Scientist: The surface this nanobody covers is a mostly helical patch on a Bacillus acyl carrier protein, with exposed hydrophobic side chains bordered by polar ones.

The target is MEDSLSKAVLDIISSFDGVNIGSEQVDFNKQLINYGVDSITFIKIIVKIENEFKIEIDDSVLNQNSLSTIQNIVKYLKNNVHEGRI

The starting nanobody is QVQLQESGGGLVQAGGSLRLSCAASAAISSFGFVGWYRQAPGKERAAAAAATGGGLAAAADSVKGRFTISRDNAKNTVYLQMNSLKPEDTAVYYCAAVRAGGGYTLYWGQGTQVTVSS

The predicted pose of the binder on its target:
């Protein structure tokens, strides 16, 4: 997962204090909580993504815990952001 | 420019409750993020509770089950309901918000002191 969208998502997540993604061999399928993303940091990540990509992620999606890994976030954005922004 | 003003702080006995209010100069429906942060003496400012514009809310582990963030769009106000207060909750509490679609820049209030006596 090294396309420009994946890099943007990784940069967003790693920008927050307490997030420990490491510098090598990022596992996009690892649960975000295991990178140090607690529930408040998760909200901050979601809000930054919404602002960067100019979308609003419905709370029904968030309540299903469907965005719990880097891979899931990237997949969601590929399906929900208009072509030409990515 | 968004302005945020906290109120409702004060002195309260351990076990008591307080409700903090944060009045906004812009419609709070325009915020993709609202949050309450606190800074205890000698510590860094830390998030206590936060919510998305879509209504997903969370609280820090240290206050989970005791603090609840909410918003009232009609009153243009964000609330923090604080129950079962402990002396460790003594801090300056700050309201914070980010506009939807506007990058990730936090607007801050001036802070309100909460003091919990044993």
């Amino acid at each position: 997962m090294e396309d420009s969208l994946s890099k943007a998502v990784l940069d967003i997540i790693s920008s927050f204090d307490g997030v420990n993604i490491g510098s090598e061999q990022v596992d996009f399928n690892k649960q975000l909580i295991n990178y140090g993303v607690d529930s408040i940091t998760f909200i901050k990540i979601i809000v930054k993504i919404e602002n960067e990509f100019k979308i609003e992620i419905d709370d029904s999606v968030l309540n299903q815990n469907s965005l719990s890994t880097i891979q899931n976030i990237v997949k969601y954005l590929k399906n929900n952001v208009h072509e030409g922004r990515i | 420019q968004v302005q945020l003003q906290e109120s409702g702080g004060g002195l309260v006995q351990a076990g008591g409750s307080l409700r903090l209010s944060c009045a906004a100069s812009a419609a709070i429906s325009s915020f993709g993020f609202v949050g309450w942060y606190r800074q205890a003496p000698g510590k860094e400012r830390a998030a206590a509770a936060a919510a998305t514009g879509g209504g997903l809310a969370a609280a820090a582990d240290s206050v989970k089950g005791r603090f609840t963030i909410s918003r009232d769009n009609a009153k243009n106000t964000v609330y923090l309901q604080m129950n079962s207060l402990k002396p460790e909750d003594t801090a300056v509490y700050y309201c914070a918000a980010v506009r939807a679609g506007g990058g990730y820049t936090l607007y801050w209030g001036q802070g309100t002191q909460v003091t919990v006596s044993s």

How do they meet?

Colleague: Numbering each chain sequentially, the binder's Phe33, Ala50, Thr52 and Leu56 gather around target Ile43. Its Tyr104 lies against target Phe16, Lys44, Val47 and Lys48, its Tyr37 hydrogen-bonds to Lys44, and its CDR3 backbone to Asn51. All structures and binding outcomes here are predicted rather than measured.

Scientist: With that as the template, what does A51E/A58T/Y104H do?

Colleague: It ranks far worse, with no reliable pose. Binder Ala51 only grazed target Ile43, Ala58 rested on Ser39, and Tyr104 covered a broad patch. Less coverage or an awkward charge could be responsible, but the mutations can't be separated.

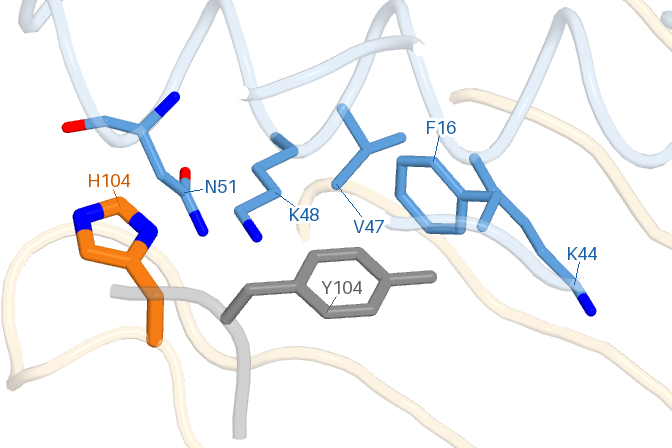
Y104H overlaid on the template's pose near target Phe16, Lys44, Val47 and Lys48, with the old side chain gray, the new orange and the target blue. Each close-up shows one of several predicted models, with close polar atoms joined by dashes; the text follows the consensus of the predictions, so the two can differ.

Scientist: And F33Q/A59L/Y104T?

Colleague: Also far worse, and it finds no convincing placement. Binder Ala59 was peripheral, but Phe33 covered target Ile43 and Val47. Replacing both that ring and Tyr104 with polar groups probably removes too much hydrophobic contact.

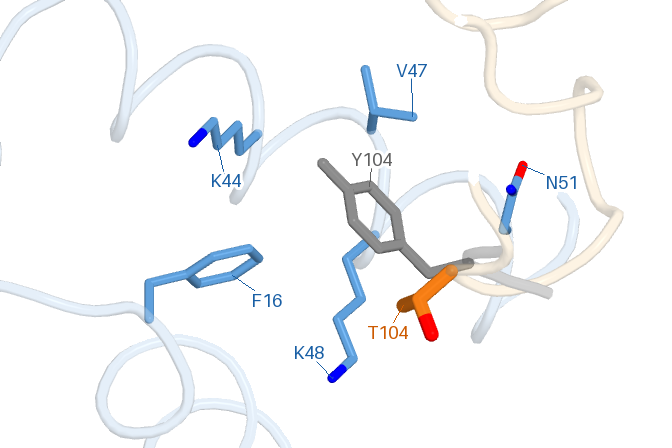
Y104T overlaid on the template's pose near target Phe16, Lys44, Val47 and Lys48.

Scientist: What about A58G alone?

Colleague: That ranks worse, and the pose is uncertain. Glycine removes the methyl resting on target Ser39 and may loosen CDR2.

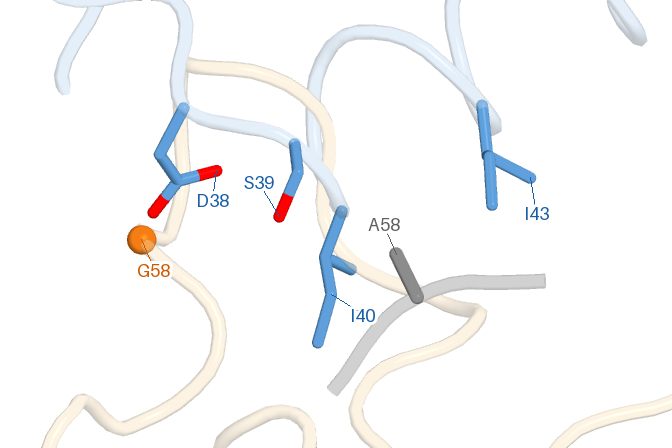
A58G overlaid on the template's pose near target Ser39, Ile40 and Ile43.

Scientist: How does A50L/G54L/Y104S fare?

Colleague: About the same, so the template stays. Binder Ser104 merely brushes target Lys48, and Val98 loses Val47. However, Leu50 reaches Ile40 and Lys44 as well as Ile43, while Leu54 stays peripheral. New packing may offset the missing ring.

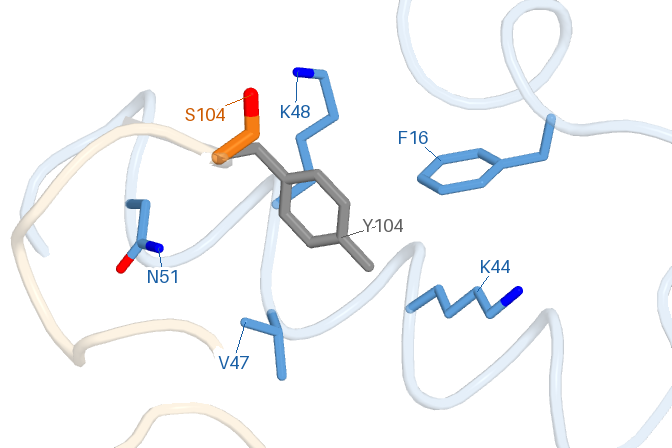
Y104S near target Phe16, Lys44, Val47 and Lys48.

Scientist: What happens with L106E?

Colleague: It ranks better and becomes the template. Neither side chain at this CDR3 position steadily touches the target, though binder Phe33 gains contact with target Lys44. Any benefit seems indirect.

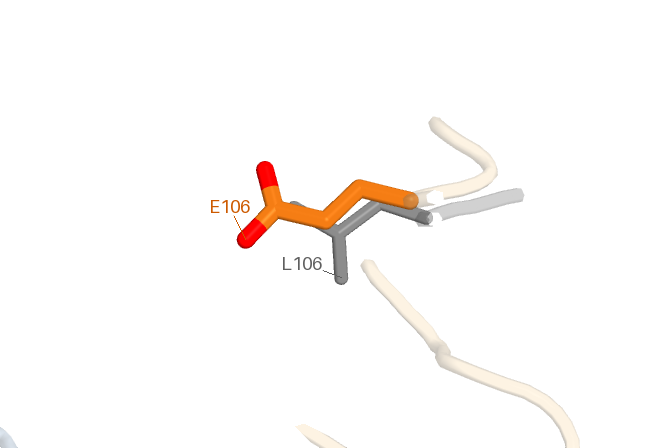
L106E, with no target residue close enough to draw.

Scientist: Then L56V/G101R/Y104L?

Colleague: Predicted affinity falls sharply, and no dependable pose emerges. Binder Leu56 touched target Phe42, Ile43 and Leu62, while Gly101's backbone bonded to Asn51 and Lys54. Valine's shorter reach, arginine's bulk or the loss of Tyr104's ring could each contribute.

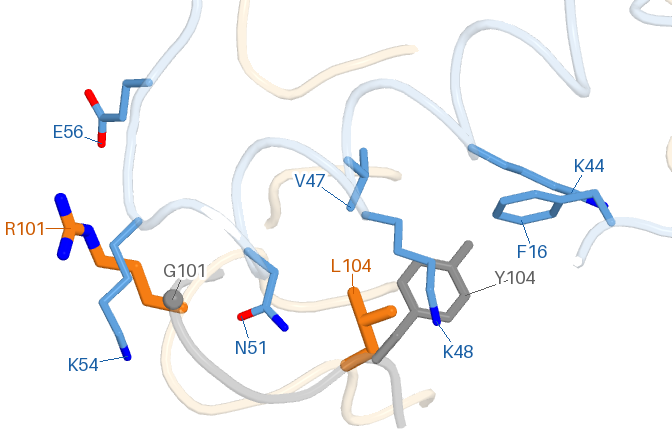
Y104L and G101R near target Phe16, Val47, Lys48, Asn51 and Lys54.

Scientist: Does G54E change anything?

Colleague: The ranking barely moves, so it isn't kept. Like glycine, the glutamate only skims target Asp59, probably too loosely for the like charges to matter.

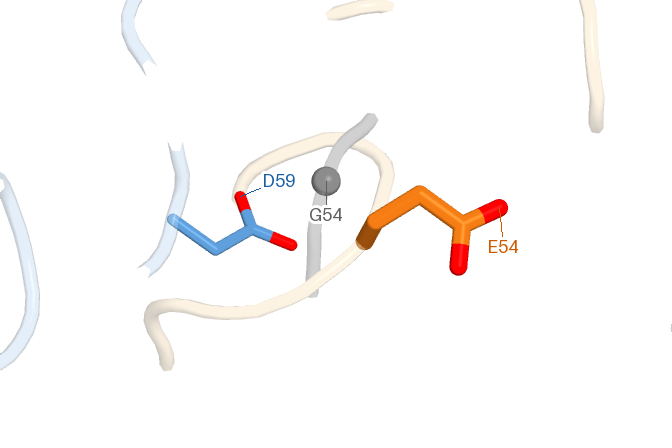
G54E beside target Asp59.

Scientist: And T52K, in CDR2?

Colleague: It is expected to enhance affinity and joins the template. Threonine sat on target Ile43. Lysine lays its hydrocarbon stem against Ile46 and Leu62 and forms a salt bridge with Glu50, which apparently outweighs binder Ala50 losing Ile43.

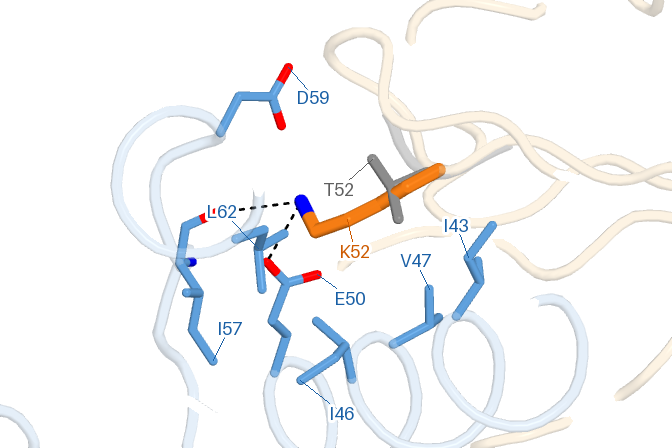
T52K among target Ile43, Ile46, Glu50 and Leu62.

Scientist: What of K52N/G102R/Y104W?

Colleague: This mutant ranks better, and all three mutations carry forward. Binder Asn52 gives up the salt bridge and Arg102 loses a backbone bond to target Asn51, but Gly103 gains one and Leu56 meets Phe42. Trp104 keeps tyrosine's partners and adds Lys44. Its broader ring plausibly helps, though it isn't tested alone.

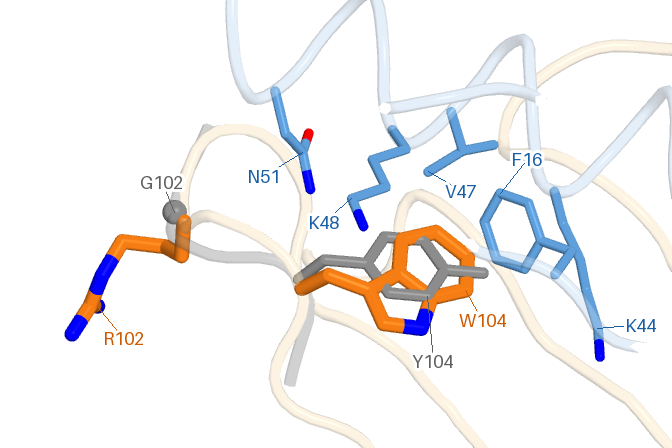
Y104W and G102R near target Phe16, Lys44, Val47, Lys48 and Asn51.

Scientist: How about N52P/L56V/A100G?

Colleague: It ranks far worse, without a trustworthy pose. Binder Asn52 and Ala100 made only light contacts, whereas Leu56 pressed on target Phe42 and Ile43. L56V appears in another poor mutant, but proline and glycine could also disturb the loops.

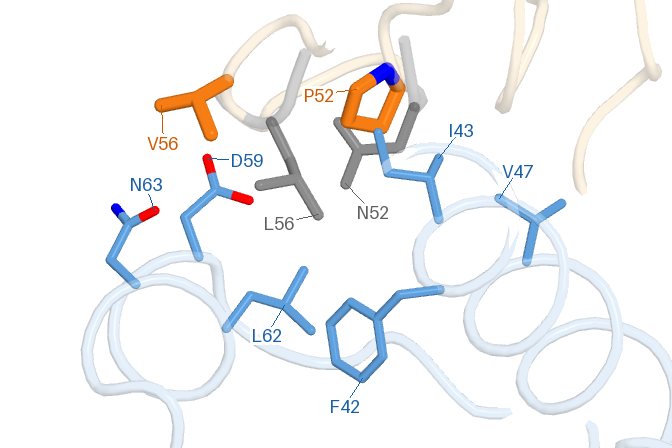
L56V and N52P near target Phe42, Ile43, Asp59 and Leu62.

Scientist: And V98N by itself?

Colleague: A large drop in affinity is expected, and the pose becomes unreliable. Binder Val98 hardly touches target Asn51, so contacts don't explain it. Perhaps valine supports the shape of CDR3.

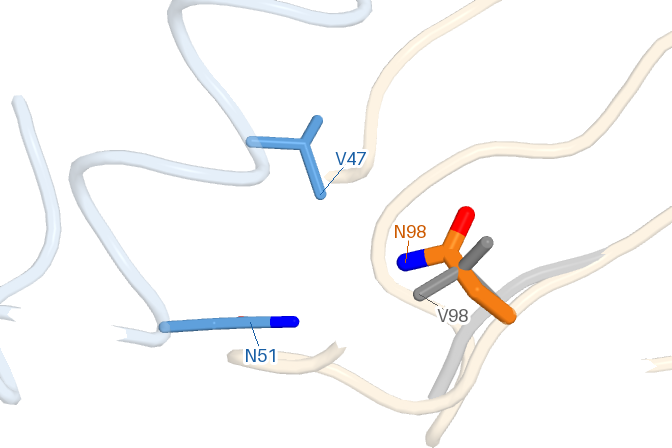
V98N overlaid on the template's pose near target Val47 and Asn51.

Scientist: What does A50I do?

Colleague: It ranks far worse. Isoleucine extends alanine's contact with target Ile40 to Ile43 and Lys44, but the pose shifts: binder Leu56 loses Phe42, Arg99 loses Asn51, and Trp104 loses Phe16. Leucine was tolerated in a different background, so branching near the backbone or the changed surroundings may matter more than size.

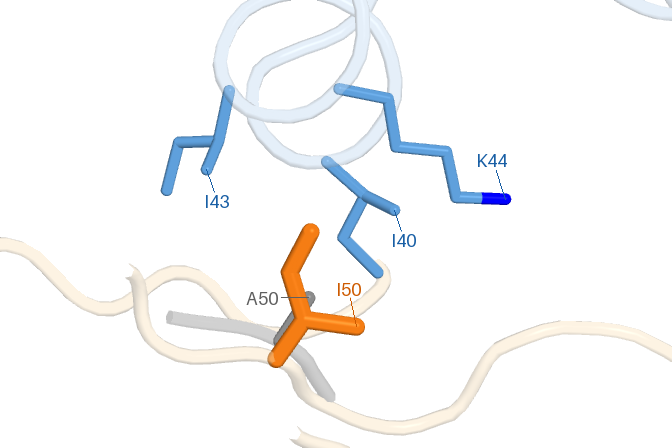
A50I against target Ile40, Ile43 and Lys44.

Scientist: Suppose lysine returns, with N52K?

Colleague: The ranking is essentially level, and Asn52 stays. Lysine regains target Ile46, Leu62 and the Glu50 salt bridge, and bonds to Ile57's backbone, but binder Gly55 loses its bond to Asp59. The trade appears even.

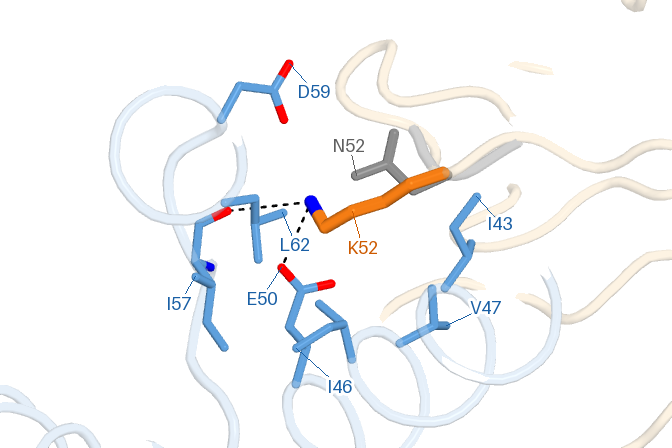
N52K among target Ile46, Glu50, Ile57 and Leu62.

Scientist: And G53S/L56Y/R102G?

Colleague: That is expected to reduce affinity. Binder Tyr56 adds target Leu62 and Asn63 to leucine's contacts, Ser53 brushes Glu56, and Gly102 bonds to Asn51. Yet Gly55 and Gly103 lose their backbone bonds to Asp59 and Asn51, which may cost more than the added packing supplies.

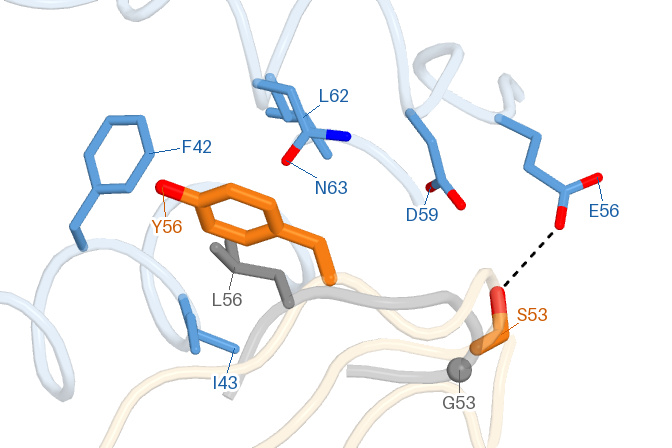
L56Y and G53S near target Phe42, Ile43, Glu56, Leu62 and Asn63.

Scientist: What about N52K/G53S/R102G?

Colleague: It ranks on a par with the template, which stands. Binder Lys52 pairs with target Glu50 and Asp59, while Leu56 loses Phe42 and Gly101 loses Lys54. Ser53 and Gly102 barely engage. Their tolerance here casts suspicion on Tyr56 in the previous mutant, unless lysine is compensating.

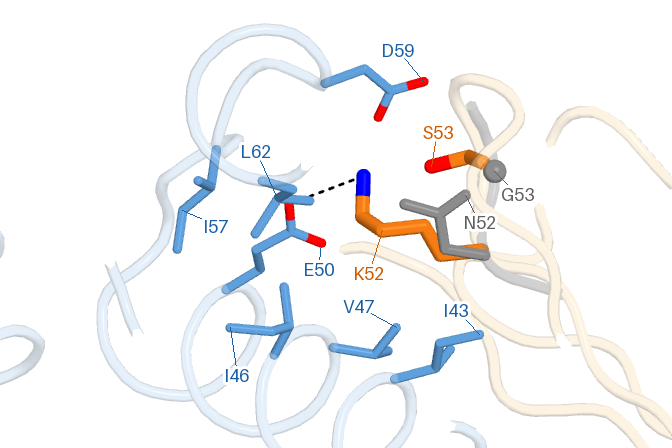
N52K and G53S near target Ile46, Glu50, Asp59 and Leu62.

Scientist: How does A57P rank?

Colleague: No real change, and it isn't adopted. Proline, like alanine, grazes target Ile43. Binder Asn52 takes over from Gly55 in bonding to Asp59, and Ala58 gains Ile40 and Ile43 as Leu56 loses its packing, so the changes seem to cancel.

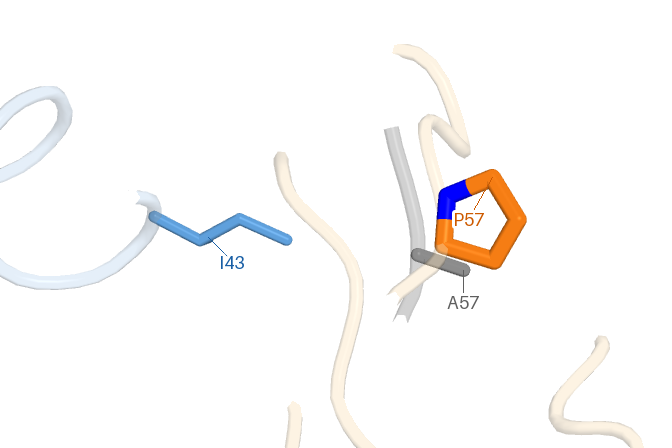
A57P beside target Ile43.

Scientist: And G32S/A59S/R102W?

Colleague: Far worse in rank. Binder Gly32 skimmed target Val47, whereas Ser32 hydrogen-bonds to Asn51. Ser59 stays marginal, and Trp102 loses arginine's light touch on Asn51. These contacts don't account for so large a fall.

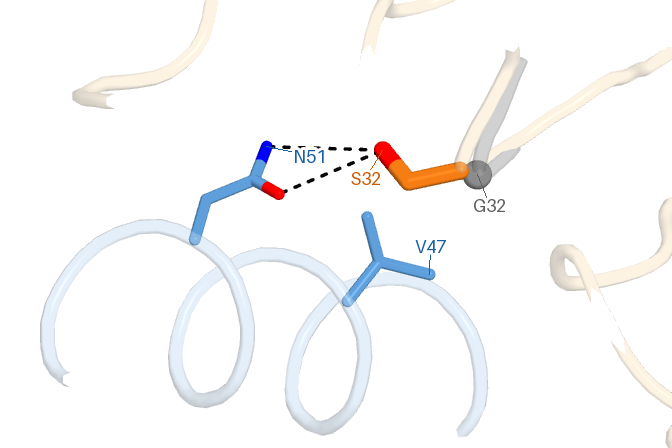
G32S near target Val47 and Asn51.

Scientist: Which design comes out best overall?

Colleague: The one carrying T52N/G102R/Y104W/L106E, which ranks far better than the start and has a confidently predicted interface.

Its sequence is QVQLQESGGGLVQAGGSLRLSCAASAAISSFGFVGWYRQAPGKERAAAAAANGGGLAAAADSVKGRFTISRDNAKNTVYLQMNSLKPEDTAVYYCAAVRAGRGWTEYWGQGTQVTVSS

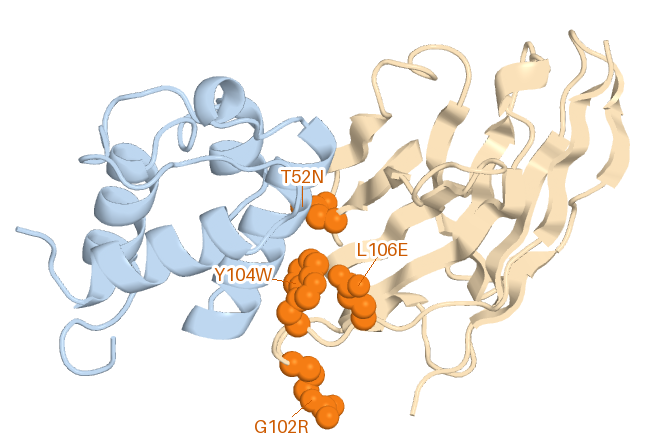
The final complex, with the target pale blue, the binder pale orange and side chains that differ from the start as orange spheres.

Scientist: So what does this target want from a binder?

Colleague: The predictions favor hydrophobic cover for its helical face: binder Phe33 over target Ile43 and Val47, Leu56 against Phe42 and Ile43, and a broad ring such as Trp104 across Phe16, Lys44, Val47 and Lys48. Around that core they favor hydrogen bonds from binder Tyr37 to Lys44, from the CDR3 backbone to Asn51 and Lys54, and from Gly55 to Asp59.

On the binder, alanine suits positions 50 and 58, asparagine or lysine suits 52, and glutamate is preferred to leucine at 106. The predictions argue against isoleucine at 50, glycine at 58, asparagine at 98 and, less certainly, replacing Leu56. Extra contacts are best avoided when they shift the pose or cost existing backbone bonds.